Editing a nanobody against PqqD

The target is the pyrroloquinoline quinone biosynthesis peptide chaperone PqqD, from Alphaproteobacteria.

Target sequence: MTALRERAVVSLRSVPSLPKHVRIQYDPLRQAFAVLSPEKIFWPNDVSLDILRRCDGRSTVGDIIAGLAADYEAEQEAVATDVIAFLQEWSDKLLVRL

Starting nanobody, numbered sequentially along the chain: EVQLVESGGGLVQPGGSLRLSCAASGFILMFYYVHWVRQAPGKGLEWIGRIDTRGTTNYAPSLKSLVTISRDNSKNTLYLQMNSLRAEDTATYYCVRASMKDPNLGFDHWGQGTTVTVSS

Computed backbone of the complex, before any changes:
Amino acid sequence: MTALRERAVVSLRSVPSLPKHVRIQYDPLRQAFAVLSPEKIFWPNDVSLDILRRCDGRSTVGDIIAGLAADYEAEQEAVATDVIAFLQEWSDKLLVRL
Amino acid sequence: EVQLVESGGGLVQPGGSLRLSCAASGFILMFYYVHWVRQAPGKGLEWIGRIDTRGTTNYAPSLKSLVTISRDNSKNTLYLQMNSLRAEDTATYYCVRASMKDPNLGFDHWGQGTTVTVSS
């Protein structure tokens, strides 16, 4: 039995980045951006792409939330709920490093 | 918790118009693709259309001239405007949220539905 990876839990101070094996790439046939990983291709919506593009290894989750709240003219607490849920799911799938 | 609550259904005469609402709570509506689907009595589900995160709409070709989807972000509410209603538009209408990961096929939350009856 292989030991399970310890779950990284998203916090406002986390500094997310994309692992080297994960990249965002435009697909001209579908006219959409894909997220490429070794096992799977994902086709996230524009808000998801905005979150992922801010995962630059320099911005905290708090910074990302504030930036998105400003861009979408939404309340930070509401944005935080959706951003944290997204980042937690993607970290659990090894698509985002925290 | 994520909830979608449709309203505005009822009895309407043929040729009439009706606007349905879908009040969302527990999430930011404009962060997701949201779809309208319907089910006529004894029939399968029929896709009506969707609105994406930028506000761009797409509709089933057969309904494109008859329906309009819109969103009021300040009220976190989605609307379906239906015009020139006919008996075959009698159905239960649902709003459906798609996941961020699969906005066209990843339906993860459904409303309870609101019933529209056209005629008599």

All structures and changes in binding described here are computed predictions, not measurements.

1. Problem: Good or bad for predicted binding: p.Asn104Asp with p.Leu105Thr, in the starting binder's CDR3? Solution: Good. Neither position holds a steady contact with the target before or after, although nearby binder Pro103 now rests against target Pro44. The edits may help by adjusting the loop, but their separate effects are unknown. Both are kept, and this mutant becomes the baseline, the design on which further edits are made.

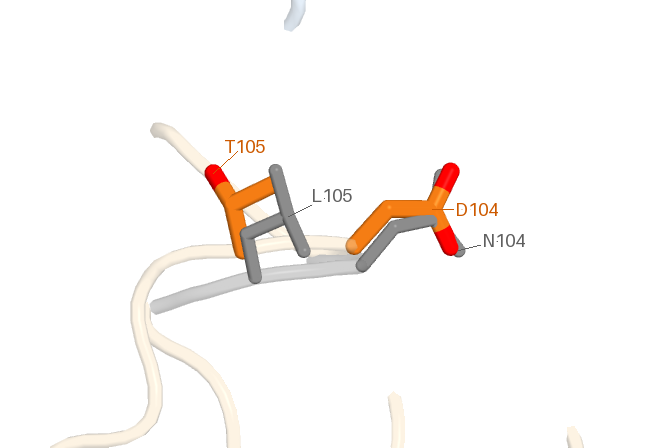
Binder edits p.Asn104Asp and p.Leu105Thr, with old side chains gray and new ones orange; target residues, blue in close-ups, are too distant to appear here. The close-ups each come from a single predicted structure, whose polar contacts are dashed; the text follows the consensus of the predictions, so the two can differ.

2. Problem: If p.Arg54Asn in CDR2 were the only difference from the baseline, would predicted binding remain the same? Solution: No, it would decrease sharply. Binder Arg54 forms a salt bridge with target Asp46, and the mutant cannot be placed reliably on the target. Asparagine is shorter and uncharged, so losing that pairing is a plausible cause. Arg54 stays.

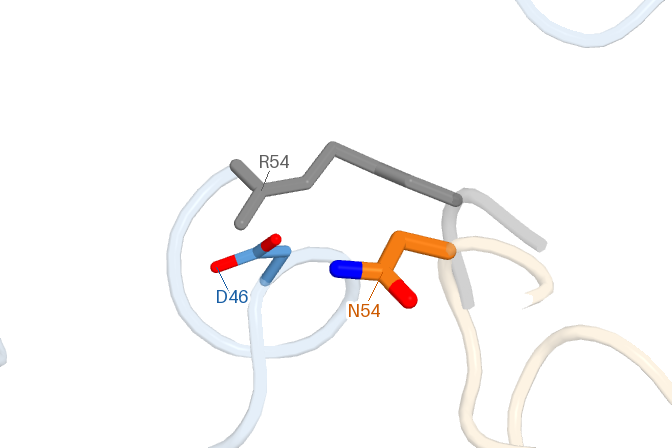
Binder edit p.Arg54Asn beside target Asp46.

3. Problem: How does the CDR1 mutant p.Phe31Val compare with the baseline in predicted affinity? Solution: It falls far short. Binder Phe31 lies against target Val47, Tyr72, Val79 and Asp82, while its backbone hydrogen-bonds to Asn45. With valine, no dependable binding arrangement emerges. Valine is also hydrophobic, but probably too small to span this largely nonpolar patch. Phe31 stays.

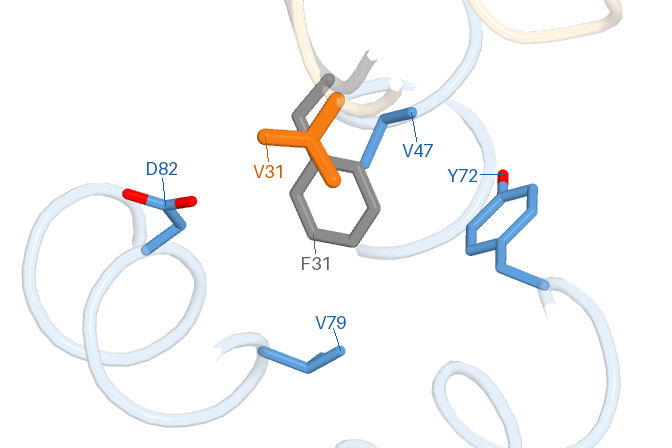
Binder edit p.Phe31Val among target Val47, Tyr72, Val79 and Asp82.

4. Problem: After p.Ile28Thr in CDR1, how well is this binder expected to bind? Solution: Probably about as well as before. Binder Ile28 touches Ala78 and Val79 on a target helix. Threonine gives up that packing, keeps the backbone hydrogen bond to target Asp82 and adds a side-chain bond to it. The polar gain may offset the nonpolar loss. The edit is not kept.

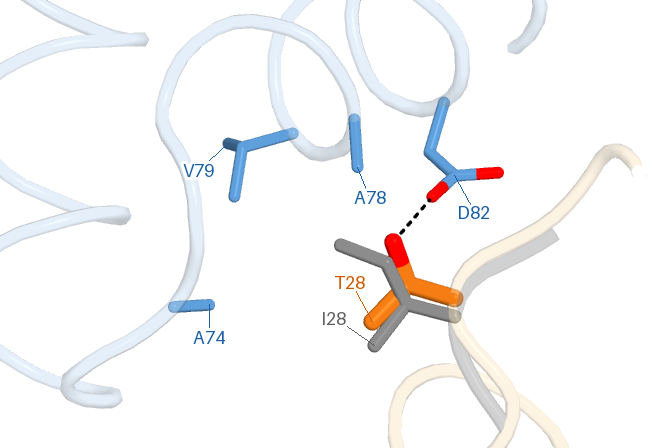
Binder edit p.Ile28Thr with target Ala74, Ala78, Val79 and Asp82.

5. Problem: Relative to the baseline, would p.Met100Thr in CDR3 be expected to raise or lower binding? Solution: Lower it, most likely by a lot. Binder Met100 makes a backbone-to-backbone hydrogen bond with target Asn45 and nestles against Asn45, Ser48 and Phe86. The mutant's position on the target is uncertain. Short, branched threonine presumably cannot match the reach of flexible methionine, which is retained.

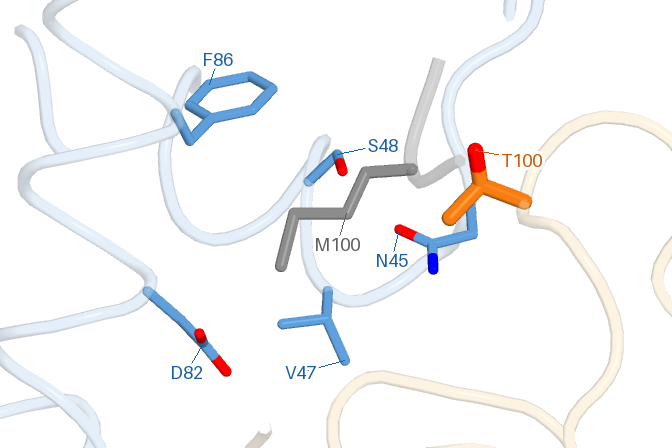
Binder edit p.Met100Thr with target Asn45, Val47, Ser48, Asp82 and Phe86.

6. Problem: Good or bad for predicted binding: p.Tyr32Asn in CDR1 with p.Met100His in CDR3? Solution: Very bad. Binder Tyr32 leans on target Asp82 and hydrogen-bonds to it, while binder Met100 reaches target Phe86. Replacing both leaves no trustworthy model of the complex. Asparagine may be too short and histidine too polar and rigid, but the blame cannot be divided. Neither edit is kept.

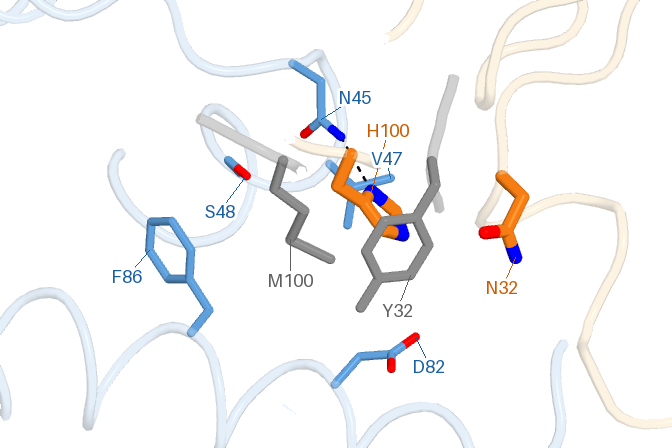
Binder edits p.Tyr32Asn and p.Met100His near target Asn45, Ser48, Asp82 and Phe86.

7. Problem: If p.Lys101Ser in CDR3 were the only change to the baseline, would predicted binding stay the same? Solution: No, it would increase. Binder Lys101 lies along target Phe42, Trp90 and Lys93 and forms a salt bridge with Glu89. Serine trades these for a hydrogen bond to Trp90. Holding a positive charge beside aromatic rings and another lysine may cost more than the salt bridge returns. This mutant becomes the baseline.

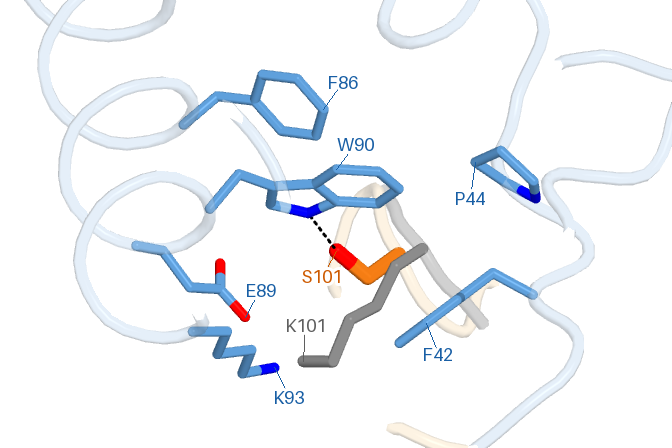
Binder edit p.Lys101Ser near target Phe42, Glu89, Trp90 and Lys93.

8. Problem: How does a mutant with p.Ile28Thr in CDR1 and p.Pro103Ser in CDR3 compare with the baseline in modelled affinity? Solution: It falls short. Binder Thr28 again swaps packing for hydrogen bonding to target Asp82. Binder Pro103 sits against target Pro44 and Asn45, whereas serine only grazes Trp43 and Asn45; binder Met100 also rearranges its contacts. Since p.Ile28Thr alone is neutral on the earlier baseline, losing proline's packing and stiffness is the likelier cause. Both edits are dropped.

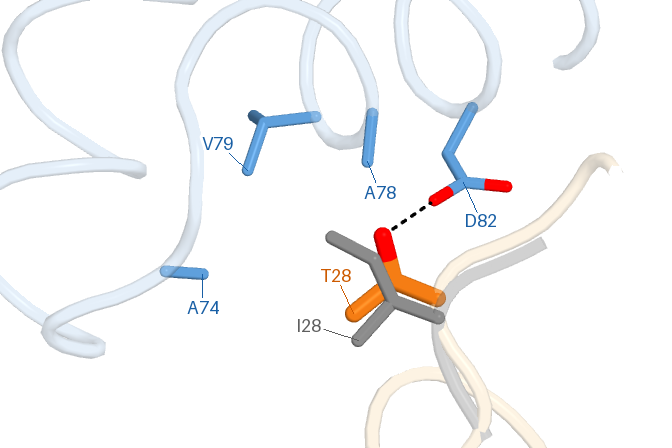
Binder edit p.Ile28Thr beside target Ala74, Ala78, Val79 and Asp82.

9. Problem: After p.Asn58Tyr in CDR2 and p.Ser101Met in CDR3, how well is the binder predicted to bind? Solution: Probably about as well as before. Binder position 58 has no lasting target contact either way. Met101 replaces serine's hydrogen bond with packing against target Val35, Phe42, Pro44, Leu52, Phe86 and Trp90, and binder Asp102 gains a salt bridge to target Lys40. The contacts do not explain why no benefit follows. The baseline stands.

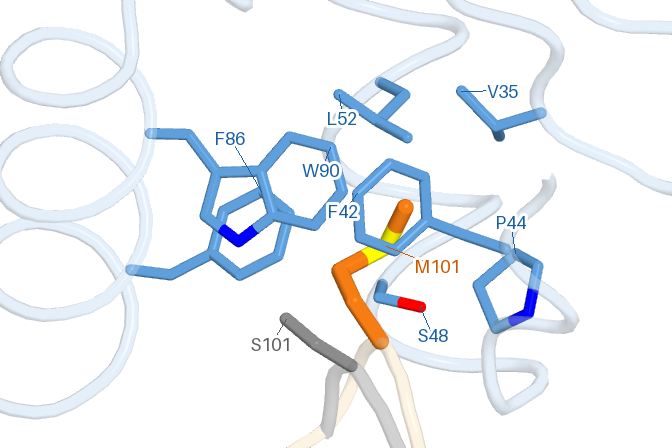
Binder edit p.Ser101Met among target Val35, Phe42, Pro44, Leu52, Phe86 and Trp90.

10. Problem: Would p.Val34Met in CDR1 with p.Ser101Lys in CDR3 be expected to raise or lower binding relative to the baseline? Solution: Lower it, most likely. Neither residue at binder position 34 steadily engages the target. Lys101 regains its packing and its salt bridge to target Glu89, but sits near the like charge of target Lys93. This agrees with mutant 7, although an indirect effect of Met34 remains possible. Neither edit is kept.

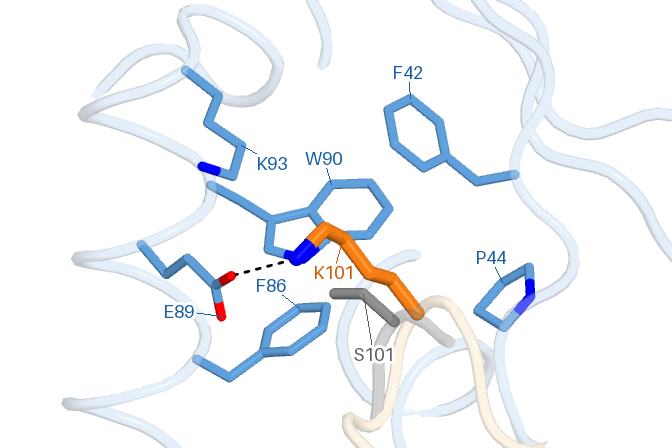
Binder edit p.Ser101Lys near target Phe42, Glu89, Trp90 and Lys93.

11. Problem: Good or bad for computed binding: p.Phe31Glu with p.Tyr32His in CDR1? Solution: Very bad. Both original rings contact target Asp82, and without them the binder finds no convincing placement. Glutamate would bring a negative charge to a mostly nonpolar patch beside that aspartate, and histidine may not reproduce tyrosine's hydrogen bond. Either could be responsible, and both are discarded.

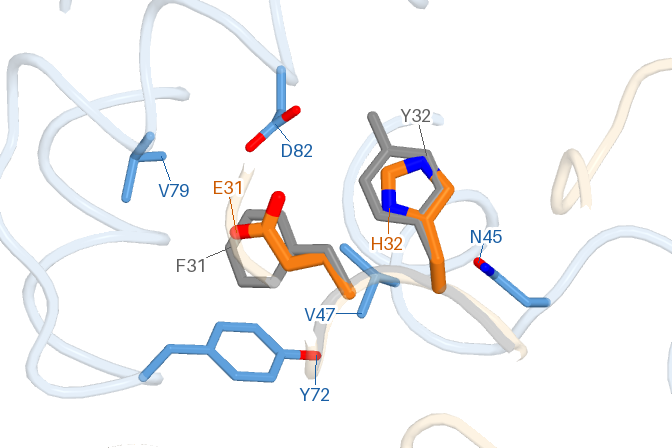
Binder edits p.Phe31Glu and p.Tyr32His, laid onto the baseline's pose, with target Asn45, Val47, Tyr72, Val79 and Asp82.

12. Problem: If p.Gly106Asn in CDR3 were the only difference from the baseline, would predicted binding remain the same? Solution: Yes, roughly. Neither residue keeps in touch with the target. Elsewhere, binder Met100 shifts some packing from target Asn45 to Val47 and gains a backbone hydrogen bond to Ser48, while binder Asp102 pairs with target Lys40. These changes bring no evident advantage, and the baseline stands.

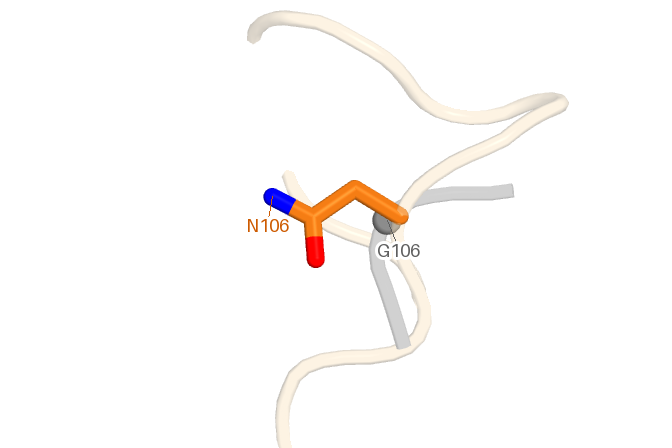
Binder edit p.Gly106Asn, with no target residue near enough to draw.

13. Problem: How does the CDR2 mutant p.Thr53Glu compare with the baseline in predicted affinity? Solution: It falls far short. Binder Thr53 rests on target Asn45 and Val47. Glutamate keeps those contacts and adds hydrogen bonds to the backbone of target Asp46 and Val47, but puts its negative charge close to Asp46. Repulsion and the cost of shedding water probably outweigh the new bonds. Thr53 stays.

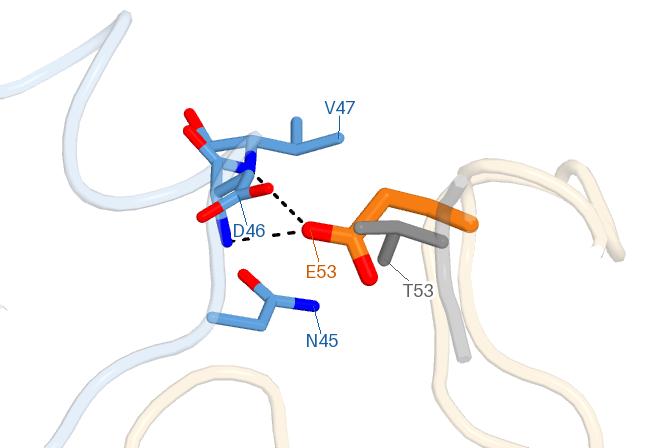
Binder edit p.Thr53Glu with target Asn45, Asp46 and Val47.

14. Problem: After p.Ile28Phe in CDR1 and p.Gly106Asn in CDR3, how well is the binder expected to bind? Solution: Probably better than before. Binder Phe28 preserves isoleucine's contacts with target Ala78, Val79 and Asp82 and also reaches Ala74. Asn106 still has no steady partner, and the gains at binder Met100 and Asp102 recur. Because p.Gly106Asn alone is neutral, the ring's broader nonpolar coverage is the likely source of improvement. Both edits enter the baseline.

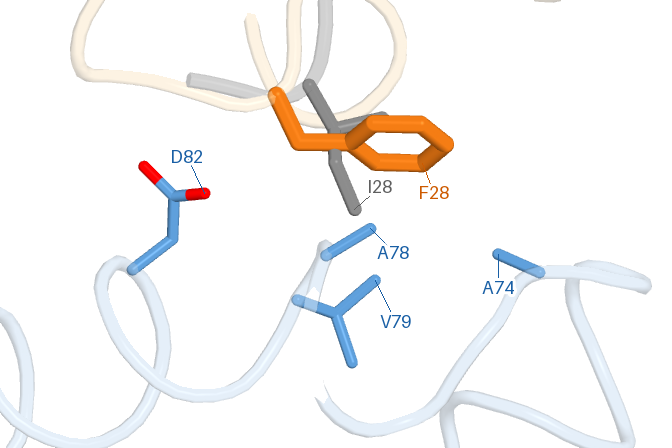
Binder edit p.Ile28Phe with target Ala74, Ala78, Val79 and Asp82.

15. Problem: Relative to the baseline, would p.Tyr32Arg with p.Tyr33Asp in CDR1 be expected to raise or lower binding? Solution: Lower it, most likely by a wide margin. Binder Arg32 loses tyrosine's hold on target Asp82, despite its complementary charge, and merely brushes Asn45. Binder Asp33 loses the packing of Tyr33 against target Asn45, and binder Phe28 slips off target Val79. The tyrosines seem to provide a fit that this charged pair cannot, and both stay.

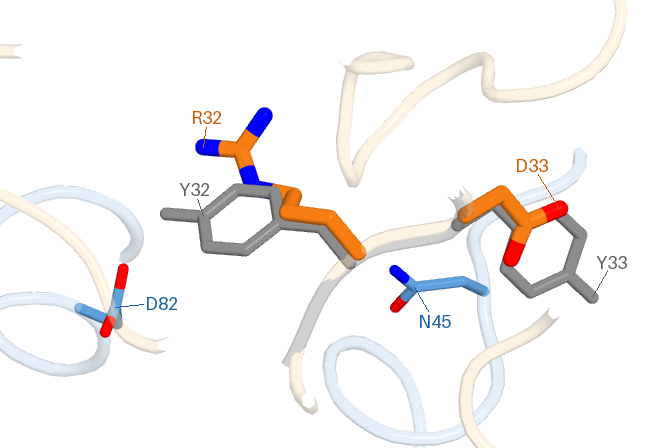
Binder edits p.Tyr32Arg and p.Tyr33Asp with target Asn45 and Asp82.

16. Problem: Good or bad for predicted binding: p.Phe31Arg in CDR1 with p.Ser101Tyr in CDR3? Solution: Very bad. Binder Arg31 gains a salt bridge to target Asp82 and a hydrogen bond to Ser48, but leaves Tyr72 and Val79. Binder Tyr101 lacks serine's hydrogen bond and only skims target Glu89, Trp90 and Lys93. The whole binder shifts: its Phe28 gains packing, while Tyr32 and Tyr33 lose target Asp82 and Asn45, respectively. The disturbed fit probably outweighs the gains, though neither edit is tested alone. Both are dropped.

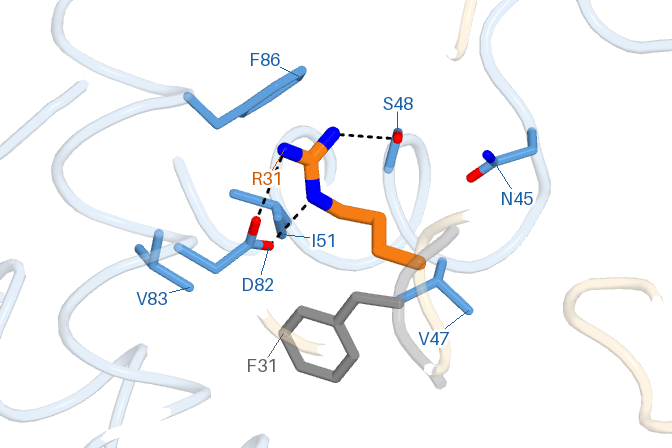
Binder edit p.Phe31Arg near target Asn45, Val47, Ser48, Asp82 and Phe86.

The best design is mutant 14, which carries p.Ile28Phe, p.Lys101Ser, p.Asn104Asp, p.Leu105Thr and p.Gly106Asn and is predicted to bind far better than the start.

Final sequence: EVQLVESGGGLVQPGGSLRLSCAASGFFLMFYYVHWVRQAPGKGLEWIGRIDTRGTTNYAPSLKSLVTISRDNSKNTLYLQMNSLRAEDTATYYCVRASMSDPDTNFDHWGQGTTVTVSS

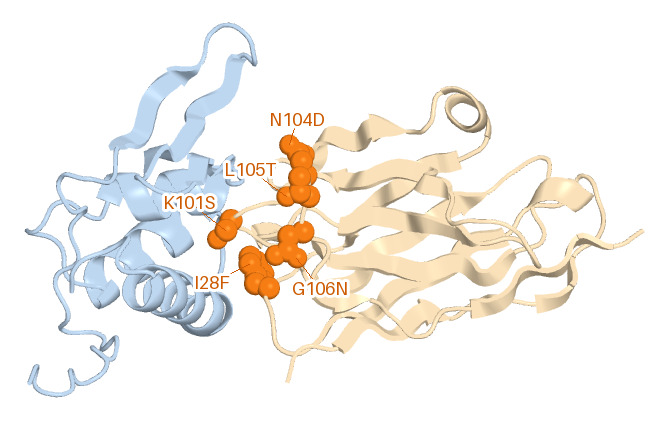
The final complex, with the target pale blue, the binder pale orange and side chains that differ from the start as orange spheres.

Against PqqD, the predictions favor an aromatic CDR1. Binder Phe28 covers target Ala74, Ala78 and Val79, binder Phe31 spans target Val47, Tyr72 and Val79, and binder Tyr32 and Tyr33, changed only in paired edits, meet target Asp82 and Asn45. In CDR2 they favor small, neutral Thr53 and positive Arg54 opposite target Asp46. In CDR3 they favor long, nonpolar Met100 reaching target Phe86, an uncharged residue such as serine at 101 near target Trp90, and probably Pro103 against target Pro44 and Asn45. Binder Asp104 and Thr105 help as a pair, apparently indirectly.

The predictions disfavor shorter side chains at binder positions 31, 54 and 100, a negative charge at 53, lysine at 101, and the tested combinations that put charges in place of the rings at 31 to 33. Extra contacts alone are no assurance of better predicted binding.